Engineer: What is the target, and where does the antibody sit on it?

Analyst: It is a RusA family crossover junction endodeoxyribonuclease from Deinococcus, possibly just one domain. The site spans two helical stretches, a short strand and neighbouring loops. All structures and outcomes here are model predictions, with no experimental check.

Engineer: Here is the target sequence: MQTNDVIFEMVLPRRPVSYNARGRPGYRRWKDYIINHAKILWRESILEGSDYYFQIIYICHENPVDVDNIIKGVQDALVGVLYADDVNISDISAHRRFTSEKIIIEELPDKLRNELDNRQQMADTVYFRLCKSRGIGSFT

And here is the starting Fv: VH: EVQLVESGGGLVQPKGSLKLSCAASGFTFSDELMNWVRQAPGKGLEWVARINSKLYKYVTYYADSVKDRFTISRDDSQSMLYLQMNNLKTEDTAMYYCVRTPRGYWGQGTSVTVSS VL: DIQMTQSPASLSASVGETVTITCRASGNINELLAWFQQKQGKSPQLLVYNDEDFKDGVPSRFSGSGSGTQYSLKINSLQPEDFGSYYCQHQSPTSITFGGGTKLEIK

Backbone model:
């Protein structure tokens, strides 16, 4: 189980759209989905601090979007909702697992587990969270 | 599997009070945003109240029709959602549903009848 | 607050027919719209949320569409189990709004 210093987290029970698709209607709908659902959850003022850790977990059935191409769209959607500028994110981790892998559900964040446990079959799902960054030694 | 089981409904006179309960299982309750939705006999669905999860400081919202009379609350340690209903009116007569959002998992409902 | 106008209020159709139910929002809801089915004496069940695929077990004959303020649920080739009431739903940061409902009856 990860630390409980989570500031914001969200599960998106759908396939992500690659940053390489920006300018297409599907990419705009993906960002709008994130923005609108984040506004339902986050009712506080924009975070004023810096040094945030962004983590994304991508559960993929097949034909994955490259992991590095799903980060920017999600981070950008949260500008003006959570923070004024994504430059304040100093740590990033991104993880992709296939639905065909053995995934130990109890090791996943509870919010992601809640979504996966309620499905008849494991399907494309994106989870992300924002935390306060830790010292660089925690990553080495 | 997700299960939401409402209880505490019944017959009550106008200006009376009732407290509804919803027992949740099959998921980590403390991580989820919860709602009450009601349906008067033969009528459509009407949202009543919402309470955010612990991460978002349990912020609450109410429909105008129940504001200042109803109080939504939760006990995450027991996975329970509550609706305290005070100063009940005949128009509060409905089936009351416990609902986990955003994807709309619904309980079976508990019936409230407000009649003089 | 956003108001949802659902039409028709009732609809009679035969097995095998195709029907369309519409929901109009008083303002742009950015595709944050869900459709629910409620069978007699039962609680509502989710059919579709926004533009994603339908919930597990929902037949492919159900489809949702729309954008901005206009949204539709289409049911192709009606089956006996499709009769009941249908509701659209919008969630905002501070509230949830339902359409008035559509009762779909066998002709």
């Amino acid at each position: 189980m990860q630390t409980n210093d989570v500031i914001f987290e969200m599960v998106l029970p759908r396939r992500p759209v690659s940053y390489n698709a920006r300018g297409r209607p599907g990419y705009r709908r993906w960002k709008d989905y994130i923005i609108n659902h984040a506004k339902i959850l986050w009712r506080e003022s924009i975070l004023e601090g810096s040094d945030y850790y962004f983590q994304i977990i991508y559960i993929c059935h097949e034909n994955p979007v490259d992991v590095d191409n799903i980060i920017k769209g999600v981070q950008d959607a949260l500008v003006g909702v959570l923070y004024a500028d994504d430059v304040n994110i100093s740590d990033i981790s991104a993880h992709r697992r296939f639905t065909s892998e053995k995934i130990i559900i109890e090791e996943l964040p509870d919010k992601l587990r809640n979504e996966l446990d309620n499905r008849q079959q494991m399907a494309d799902t994106v989870y992300f969270r924002l935390c306060k960054s830790r010292g660089i030694g925690s990553f080495t | 599997e997700v299960q939401l089981v409402e209880s505490g409904g019944g017959l009550v006179q106008p200006k009376g009070s009732l407290k509804l309960s919803c027992a949740a299982s099959g998921f980590t309750f403390s991580d989820e945003l919860m709602n009450w939705v009601r349906q008067a006999p033969g009528k459509g669905l009407e949202w009543v109240a919402r309470i955010n999860s612990k991460l978002y400081k349990y912020v609450t919202y109410y429909a105008d029709s129940v504001k200042d009379r109803f109080t939504i609350s939760r006990d995450d340690s027991q996975s329970m959602l509550y609706l305290q209903m005070n100063n009940l009116k005949t128009e509060d007569t409905a089936m009351y549903y416990c609902v986990r959002t955003p994807r709309g998992y619904w309980g079976q409902g508990t019936s409230v009848t407000v009649s003089s | 607050d956003i108001q949802m106008t659902q039409s028709p209020a009732s609809l009679s159709a035969s097995v095998g027919e195709t029907v369309t139910i519409t929901c109009r929002a008083s303002g742009n809801i950015n595709e944050l719209l869900a459709w629910f089915q409620q069978k007699q004496g039962k609680s509502p069940q989710l059919l579709v949320y926004n533009d994603e695929d339908f919930k597990d077990g929902v037949p492919s004959r159900f489809s949702g569409s729309g954008s901005g303020t206009q949204y539709s649920l289409k049911i192709n080739s009606l089956q006996p189990e499709d009769f009941g009431s249908y509701y659209c739903q919008h969630q905002s940061p501070t509230s949830i709004t339902f359409g008035g409902g559509t009762k779909l009856e066998i002709k």

How do we name residues?

Analyst: Numbering runs sequentially along each chain, not by an antibody scheme. H: and L: mark the binder's heavy and light chains, and unprefixed residues belong to the target. The starting design is our first running best.

Engineer: What does L:P93D, in CDR-L3, do?

Analyst: It scores far below the running best. L:Pro93 rests against Lys39 and Arg43, but with aspartate the model cannot place the antibody reliably. An acid looks suited to those basic neighbours, so proline's shape or backbone rigidity may matter more than charge.

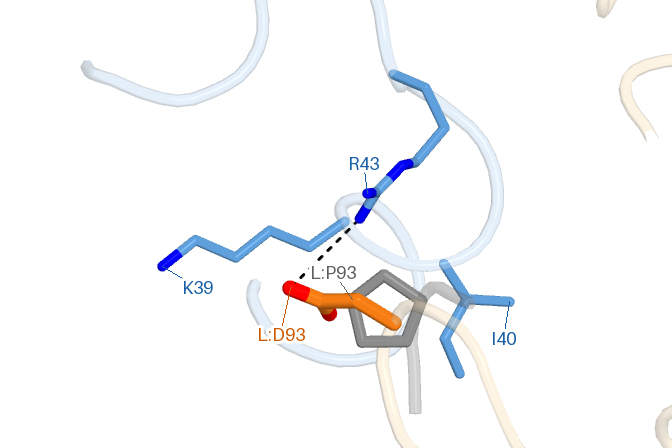
L:P93D near Lys39, Ile40 and Arg43, with the old side chain gray, the new one orange and target residues blue. Only one of the repeated predictions is pictured each time, with dashes for its possible hydrogen bonds; the discussion ignores those that don't recur across predictions.

Engineer: How about H:T101Y, in CDR-H3?

Analyst: That scores above the running best and is carried forward. The threonine has no consistent partner, whereas tyrosine hydrogen-bonds to His37 and lies against His37, Ile40 and Leu41. A large ring with a polar tip plausibly suits this partly hydrophobic helix face. H:Asn52 also gains a hydrogen bond to the Leu41 backbone.

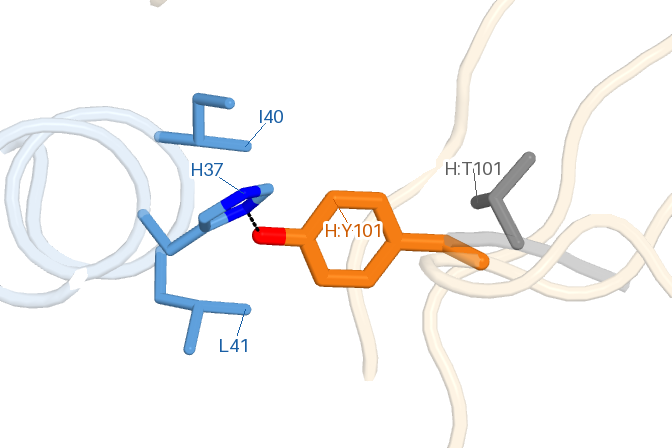
H:T101Y beside His37, Ile40 and Leu41.

Engineer: And L:E52D, in CDR-L2?

Analyst: This round comes in below the running best. Glutamate forms salt bridges with Arg14 and Arg29, while aspartate, a carbon shorter, apparently cannot reach them. The bond from H:Asn52 to Leu41 disappears too.

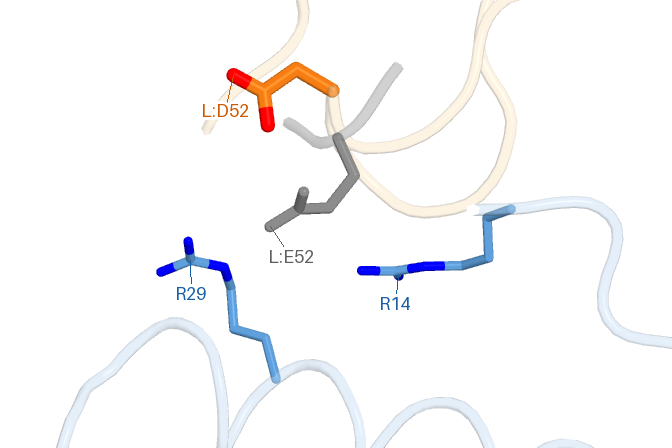
L:E52D with Arg14 and Arg29.

Engineer: What about H:K57R in CDR-H2 together with H:Y105F in CDR-H3?

Analyst: The pair scores far below the running best. Arginine preserves the lysine's salt bridge with Glu44. Phenylalanine lacks the hydroxyl that bonds to the Asn118 backbone, and only grazes that residue. Elsewhere, H:Val2 loses Asn118, H:Asn52 loses Leu41 and H:Leu55 loses Ile7. The missing hydroxyl is a suspect, but neither mutation is tested alone.

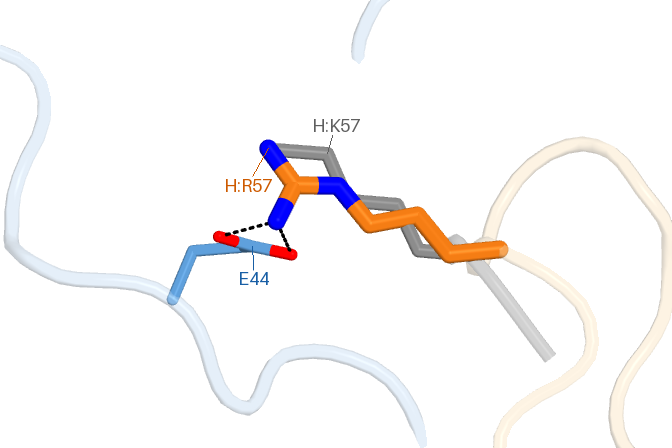
H:K57R next to Glu44.

Engineer: How does H:R100N, in CDR-H3, fare?

Analyst: It scores above the running best, so it stays. The arginine only brushes Asn114 and Asn118, and asparagine has no stable target contact. Nearby, H:Thr28 trades its backbone hydrogen bond to Asn114 for a side-chain one and leaves Asp110, while H:Glu32 loses its bond to Asn114. These contacts do not explain the gain, though shedding a bulky, poorly engaged charge may help.

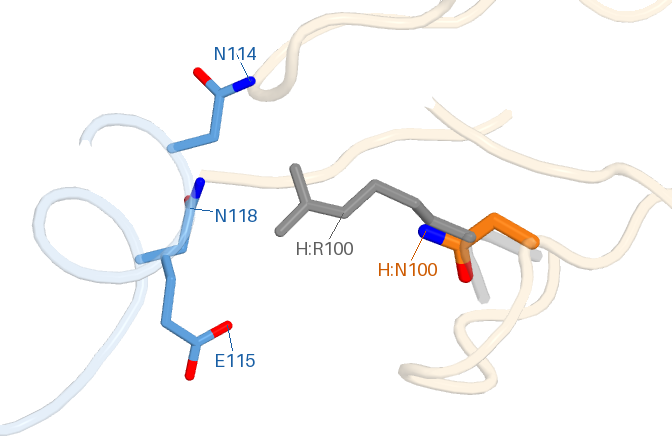
H:R100N near Asn114, Glu115 and Asn118.

Engineer: What happens with L:E52A?

Analyst: It scores level with the running best and is not kept. In this background the glutamate bridges only to Arg29. Alanine gives that up, while H:Tyr61 gains contact with Arg43. The lone salt bridge seems dispensable here.

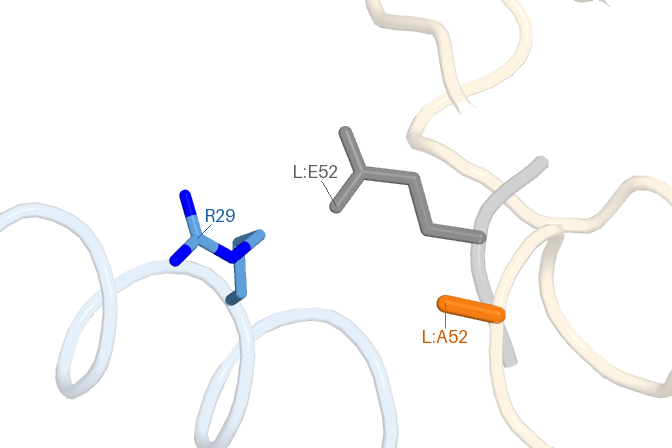
L:E52A with Arg29.

Engineer: And H:Y101F combined with L:L32Q, in CDR-L1?

Analyst: Together they land far below the running best. The tyrosine's hydrogen bond to His37 needs the hydroxyl that phenylalanine lacks, and glutamine replaces a leucine lying against Asn36 and His37. The variant has no dependable modelled position, so new contacts cannot be read. Both mutations alter the surroundings of His37, and either could be responsible.

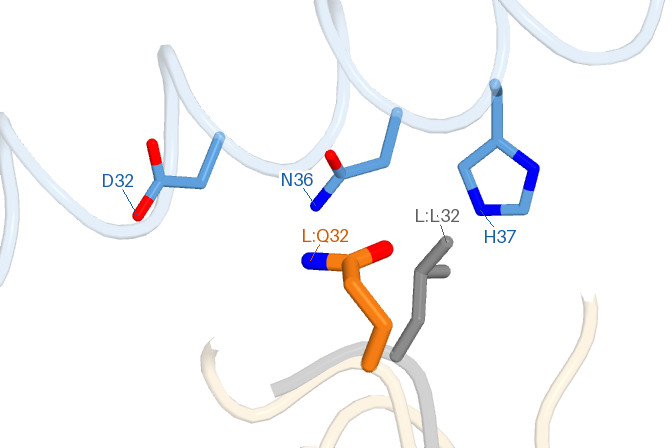
L:L32Q overlaid on the earlier pose, near Asp32, Asn36 and His37.

Engineer: What does H:G26R do in CDR-H1?

Analyst: The score is essentially unchanged, and the running best stands. Glycine's backbone hydrogen-bonds to Asn118, which the arginine hardly reaches. H:Val2 and H:Tyr105 pick up hydrogen bonds to Asn118 instead, perhaps compensating.

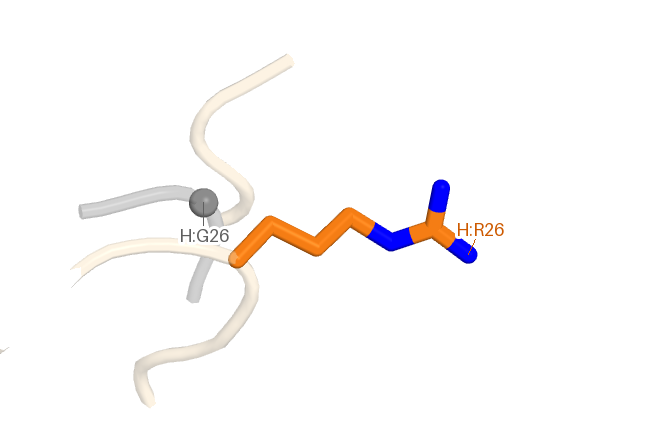
H:G26R, with no target residue close enough to draw.

Engineer: What about L:P93R?

Analyst: It falls far below the running best. Proline's contacts with Lys39 and Arg43 give way to an uncertain placement of the whole antibody. Charge repulsion is possible, but aspartate fares badly too, so losing the compact, rigid ring is the explanation that fits both.

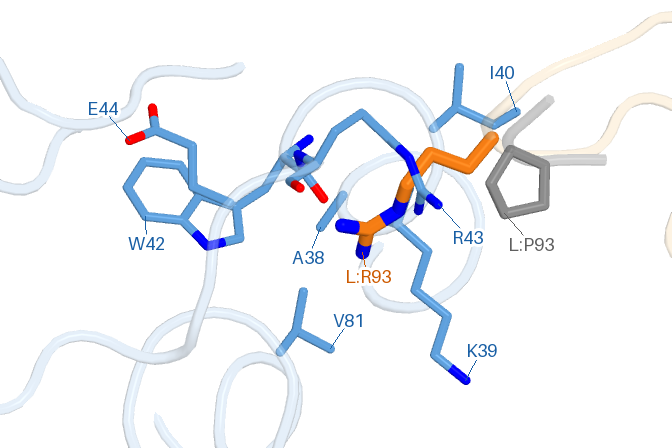
L:P93R overlaid on the earlier pose, among target residues including Lys39, Ile40, Trp42 and Arg43.

Engineer: And the reversal, H:Y101T?

Analyst: Threonine scores far below the running best. The contacts with His37, Ile40 and Leu41 vanish, and new hydrogen bonds from H:Thr28 to Arg113 and H:Tyr105 to Asn118 do not make up for them. This isolates the tyrosine's value in a second background.

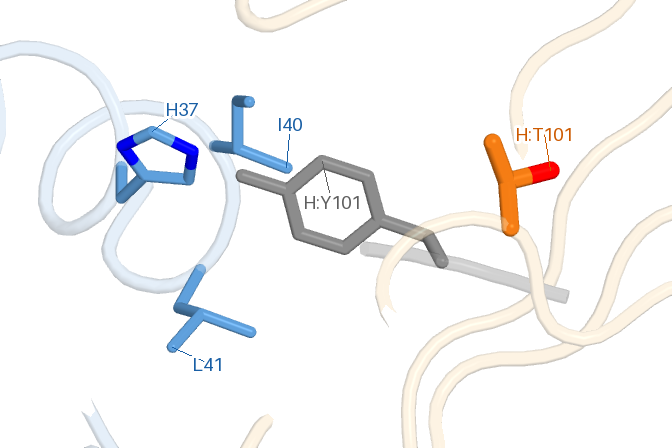
H:Y101T beside His37, Ile40 and Leu41.

Engineer: How does L:E52D fare on the present running best?

Analyst: This time it scores about even and is left out. Aspartate again finds no lasting partner, while L:Phe54 gains contact with Pro13. The glutamate being replaced bridges only to Arg29, whereas in the earlier round it also holds Arg14. That may explain the different outcome, and it agrees with the alanine result.

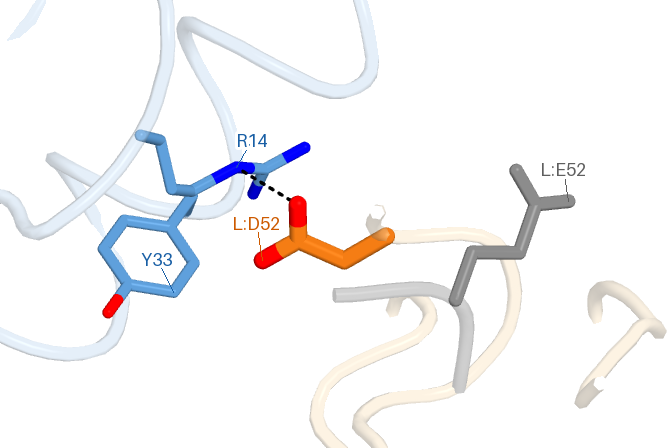
L:E52D near Arg14 and Tyr33, with the old binder overlaid on the new pose.

Engineer: What comes of H:R103N, in CDR-H3, with L:P93Q?

Analyst: The combination scores far below the running best. H:Arg103 makes a salt bridge with Glu115 and a hydrogen bond to the Asn118 backbone, while asparagine just skims Glu115. The glutamine keeps proline's neighbours, Lys39 and Arg43, and even adds hydrogen bonds to them, so extra bonds do not guarantee a better design. The lost salt bridge, the lost proline or both could be the cause.

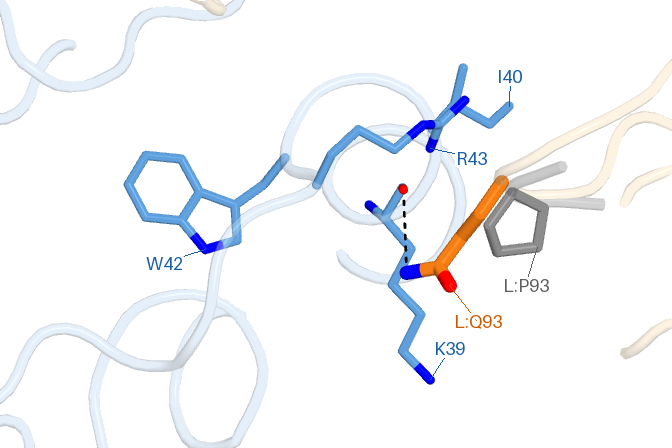
L:P93Q among Lys39, Ile40, Trp42 and Arg43.

Engineer: And L:E31G with L:L32N, both in CDR-L1?

Analyst: These score above the running best, and both are carried forward. L:Glu31 sits near the target's Asp32, so glycine removes a likely repulsion, while only lightly touching Asn36. Asparagine keeps the leucine's contact with Asn36 but not His37. Elsewhere, L:Asp53 settles against Tyr33 and H:Tyr61 against Arg43. Charge relief is a reasonable guess, but the credit belongs to the pair.

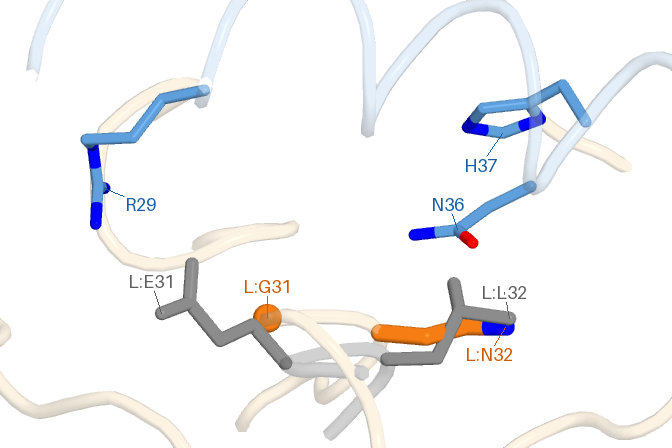
L:E31G and L:L32N near Arg29, Asn36 and His37.

Engineer: What does L:D51E, in CDR-L2, change?

Analyst: It scores on a par with the running best, so aspartate stays. Both acids form a salt bridge with Arg29. The longer glutamate also lies along that arginine, but L:Asp53 loses Tyr33. Either length appears acceptable.

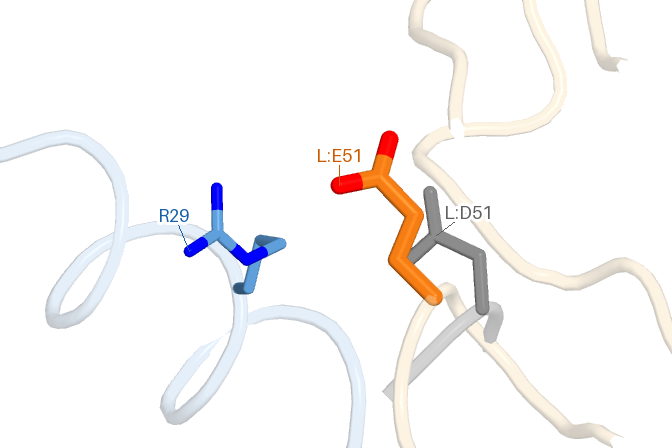
L:D51E with Arg29.

Engineer: How about H:T28E, in CDR-H1?

Analyst: It scores neither above nor below the running best to any real degree, and is not adopted. Threonine's hydrogen bond to Asn114 becomes a backbone one, and the glutamate sits against the like-charged Asp110. H:Glu32 gains a salt bridge with Lys111, which may offset that, while L:Asp53 again loses Tyr33.

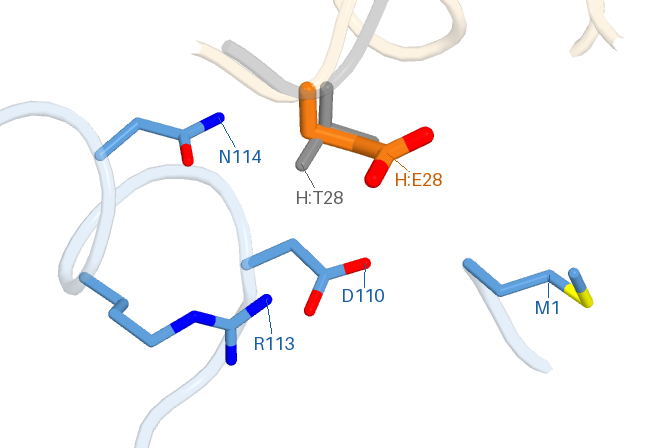
H:T28E near Met1, Asp110, Arg113 and Asn114.

Engineer: And H:T28I alongside L:D51L?

Analyst: The result matches the running best, which stays in place. Isoleucine touches Asp110 and Asn114 without threonine's hydrogen bond, and leucine leans on Arg29 without a salt bridge. L:Tyr49 gains Pro13, while H:Tyr101 loses Leu41 and L:Asn30 its bond to Asn36. Nonpolar contact seems able to stand in for these polar links, at least in combination.

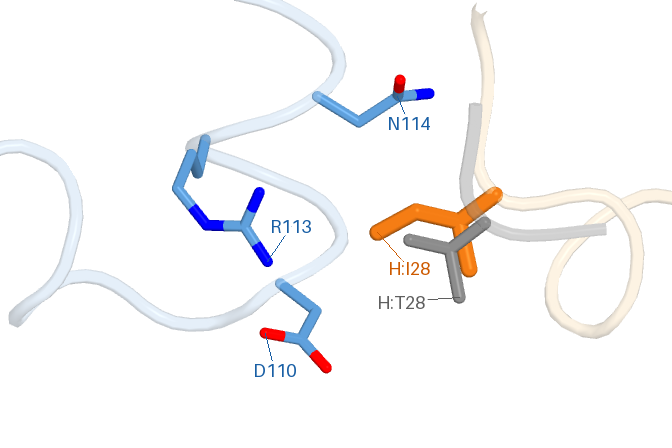
H:T28I near Asp110, Arg113 and Asn114.

Engineer: What does H:N52Y do in CDR-H2?

Analyst: It scores below the running best. Asparagine hydrogen-bonds to the Leu41 backbone, whereas tyrosine bonds to the Ile40 backbone and meets Arg43. H:Tyr56 gains contacts with the Leu41 backbone and Arg43 but leaves Phe8, and H:Leu55 loses Val6 and Ile7. The larger ring probably draws the loop away from that hydrophobic patch.

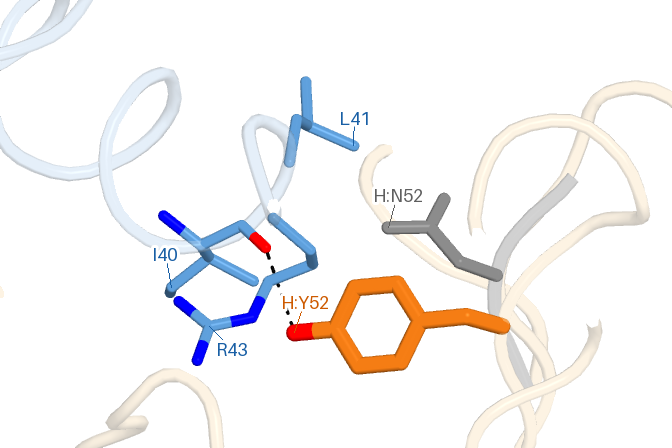
H:N52Y beside Ile40, Leu41 and Arg43.

Engineer: Which design is best overall?

Analyst: The one carrying H:T101Y, H:R100N, L:E31G and L:L32N. It scores far above the start, and its interface is predicted with confidence.

Its sequence is: VH: EVQLVESGGGLVQPKGSLKLSCAASGFTFSDELMNWVRQAPGKGLEWVARINSKLYKYVTYYADSVKDRFTISRDDSQSMLYLQMNNLKTEDTAMYYCVNYPRGYWGQGTSVTVSS VL: DIQMTQSPASLSASVGETVTITCRASGNINGNLAWFQQKQGKSPQLLVYNDEDFKDGVPSRFSGSGSGTQYSLKINSLQPEDFGSYYCQHQSPTSITFGGGTKLEIK

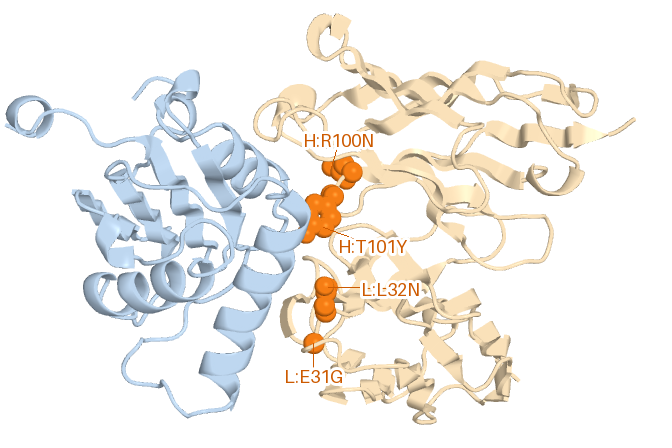
The final complex, with the target pale blue, the binder pale orange and side chains that differ from the start as orange spheres.

Engineer: So what does this target want from a binder?

Analyst: The predictions most clearly favor tyrosine at H:101, covering Ile40 and Leu41 and hydrogen-bonding to His37, and proline at L:93, against Lys39 and Arg43. They prefer the compact H:Asn52 at the Leu41 backbone, with H:Leu55 and H:Tyr56 covering Val6, Ile7 and Phe8. Asparagine beats arginine at H:100, and small, uncharged residues at L:31 and L:32 do well together.

The modelled interface also uses L:Tyr49 against Tyr33 and His37, and salt bridges from H:Lys57 to Glu44, L:Asp56 to Arg119 and L:Glu52 to Arg14 and Arg29. Glutamate is the safer choice at L:52, although its value depends on the background. H:26, H:28 and L:51 tolerate the substitutions tried.

The predictions argue against either charge at L:93, threonine at H:101 and a bulky ring at H:52. Removing the hydroxyl from H:Tyr101 or H:Tyr105, or replacing H:Arg103, also looks risky, though that evidence comes only from paired mutations.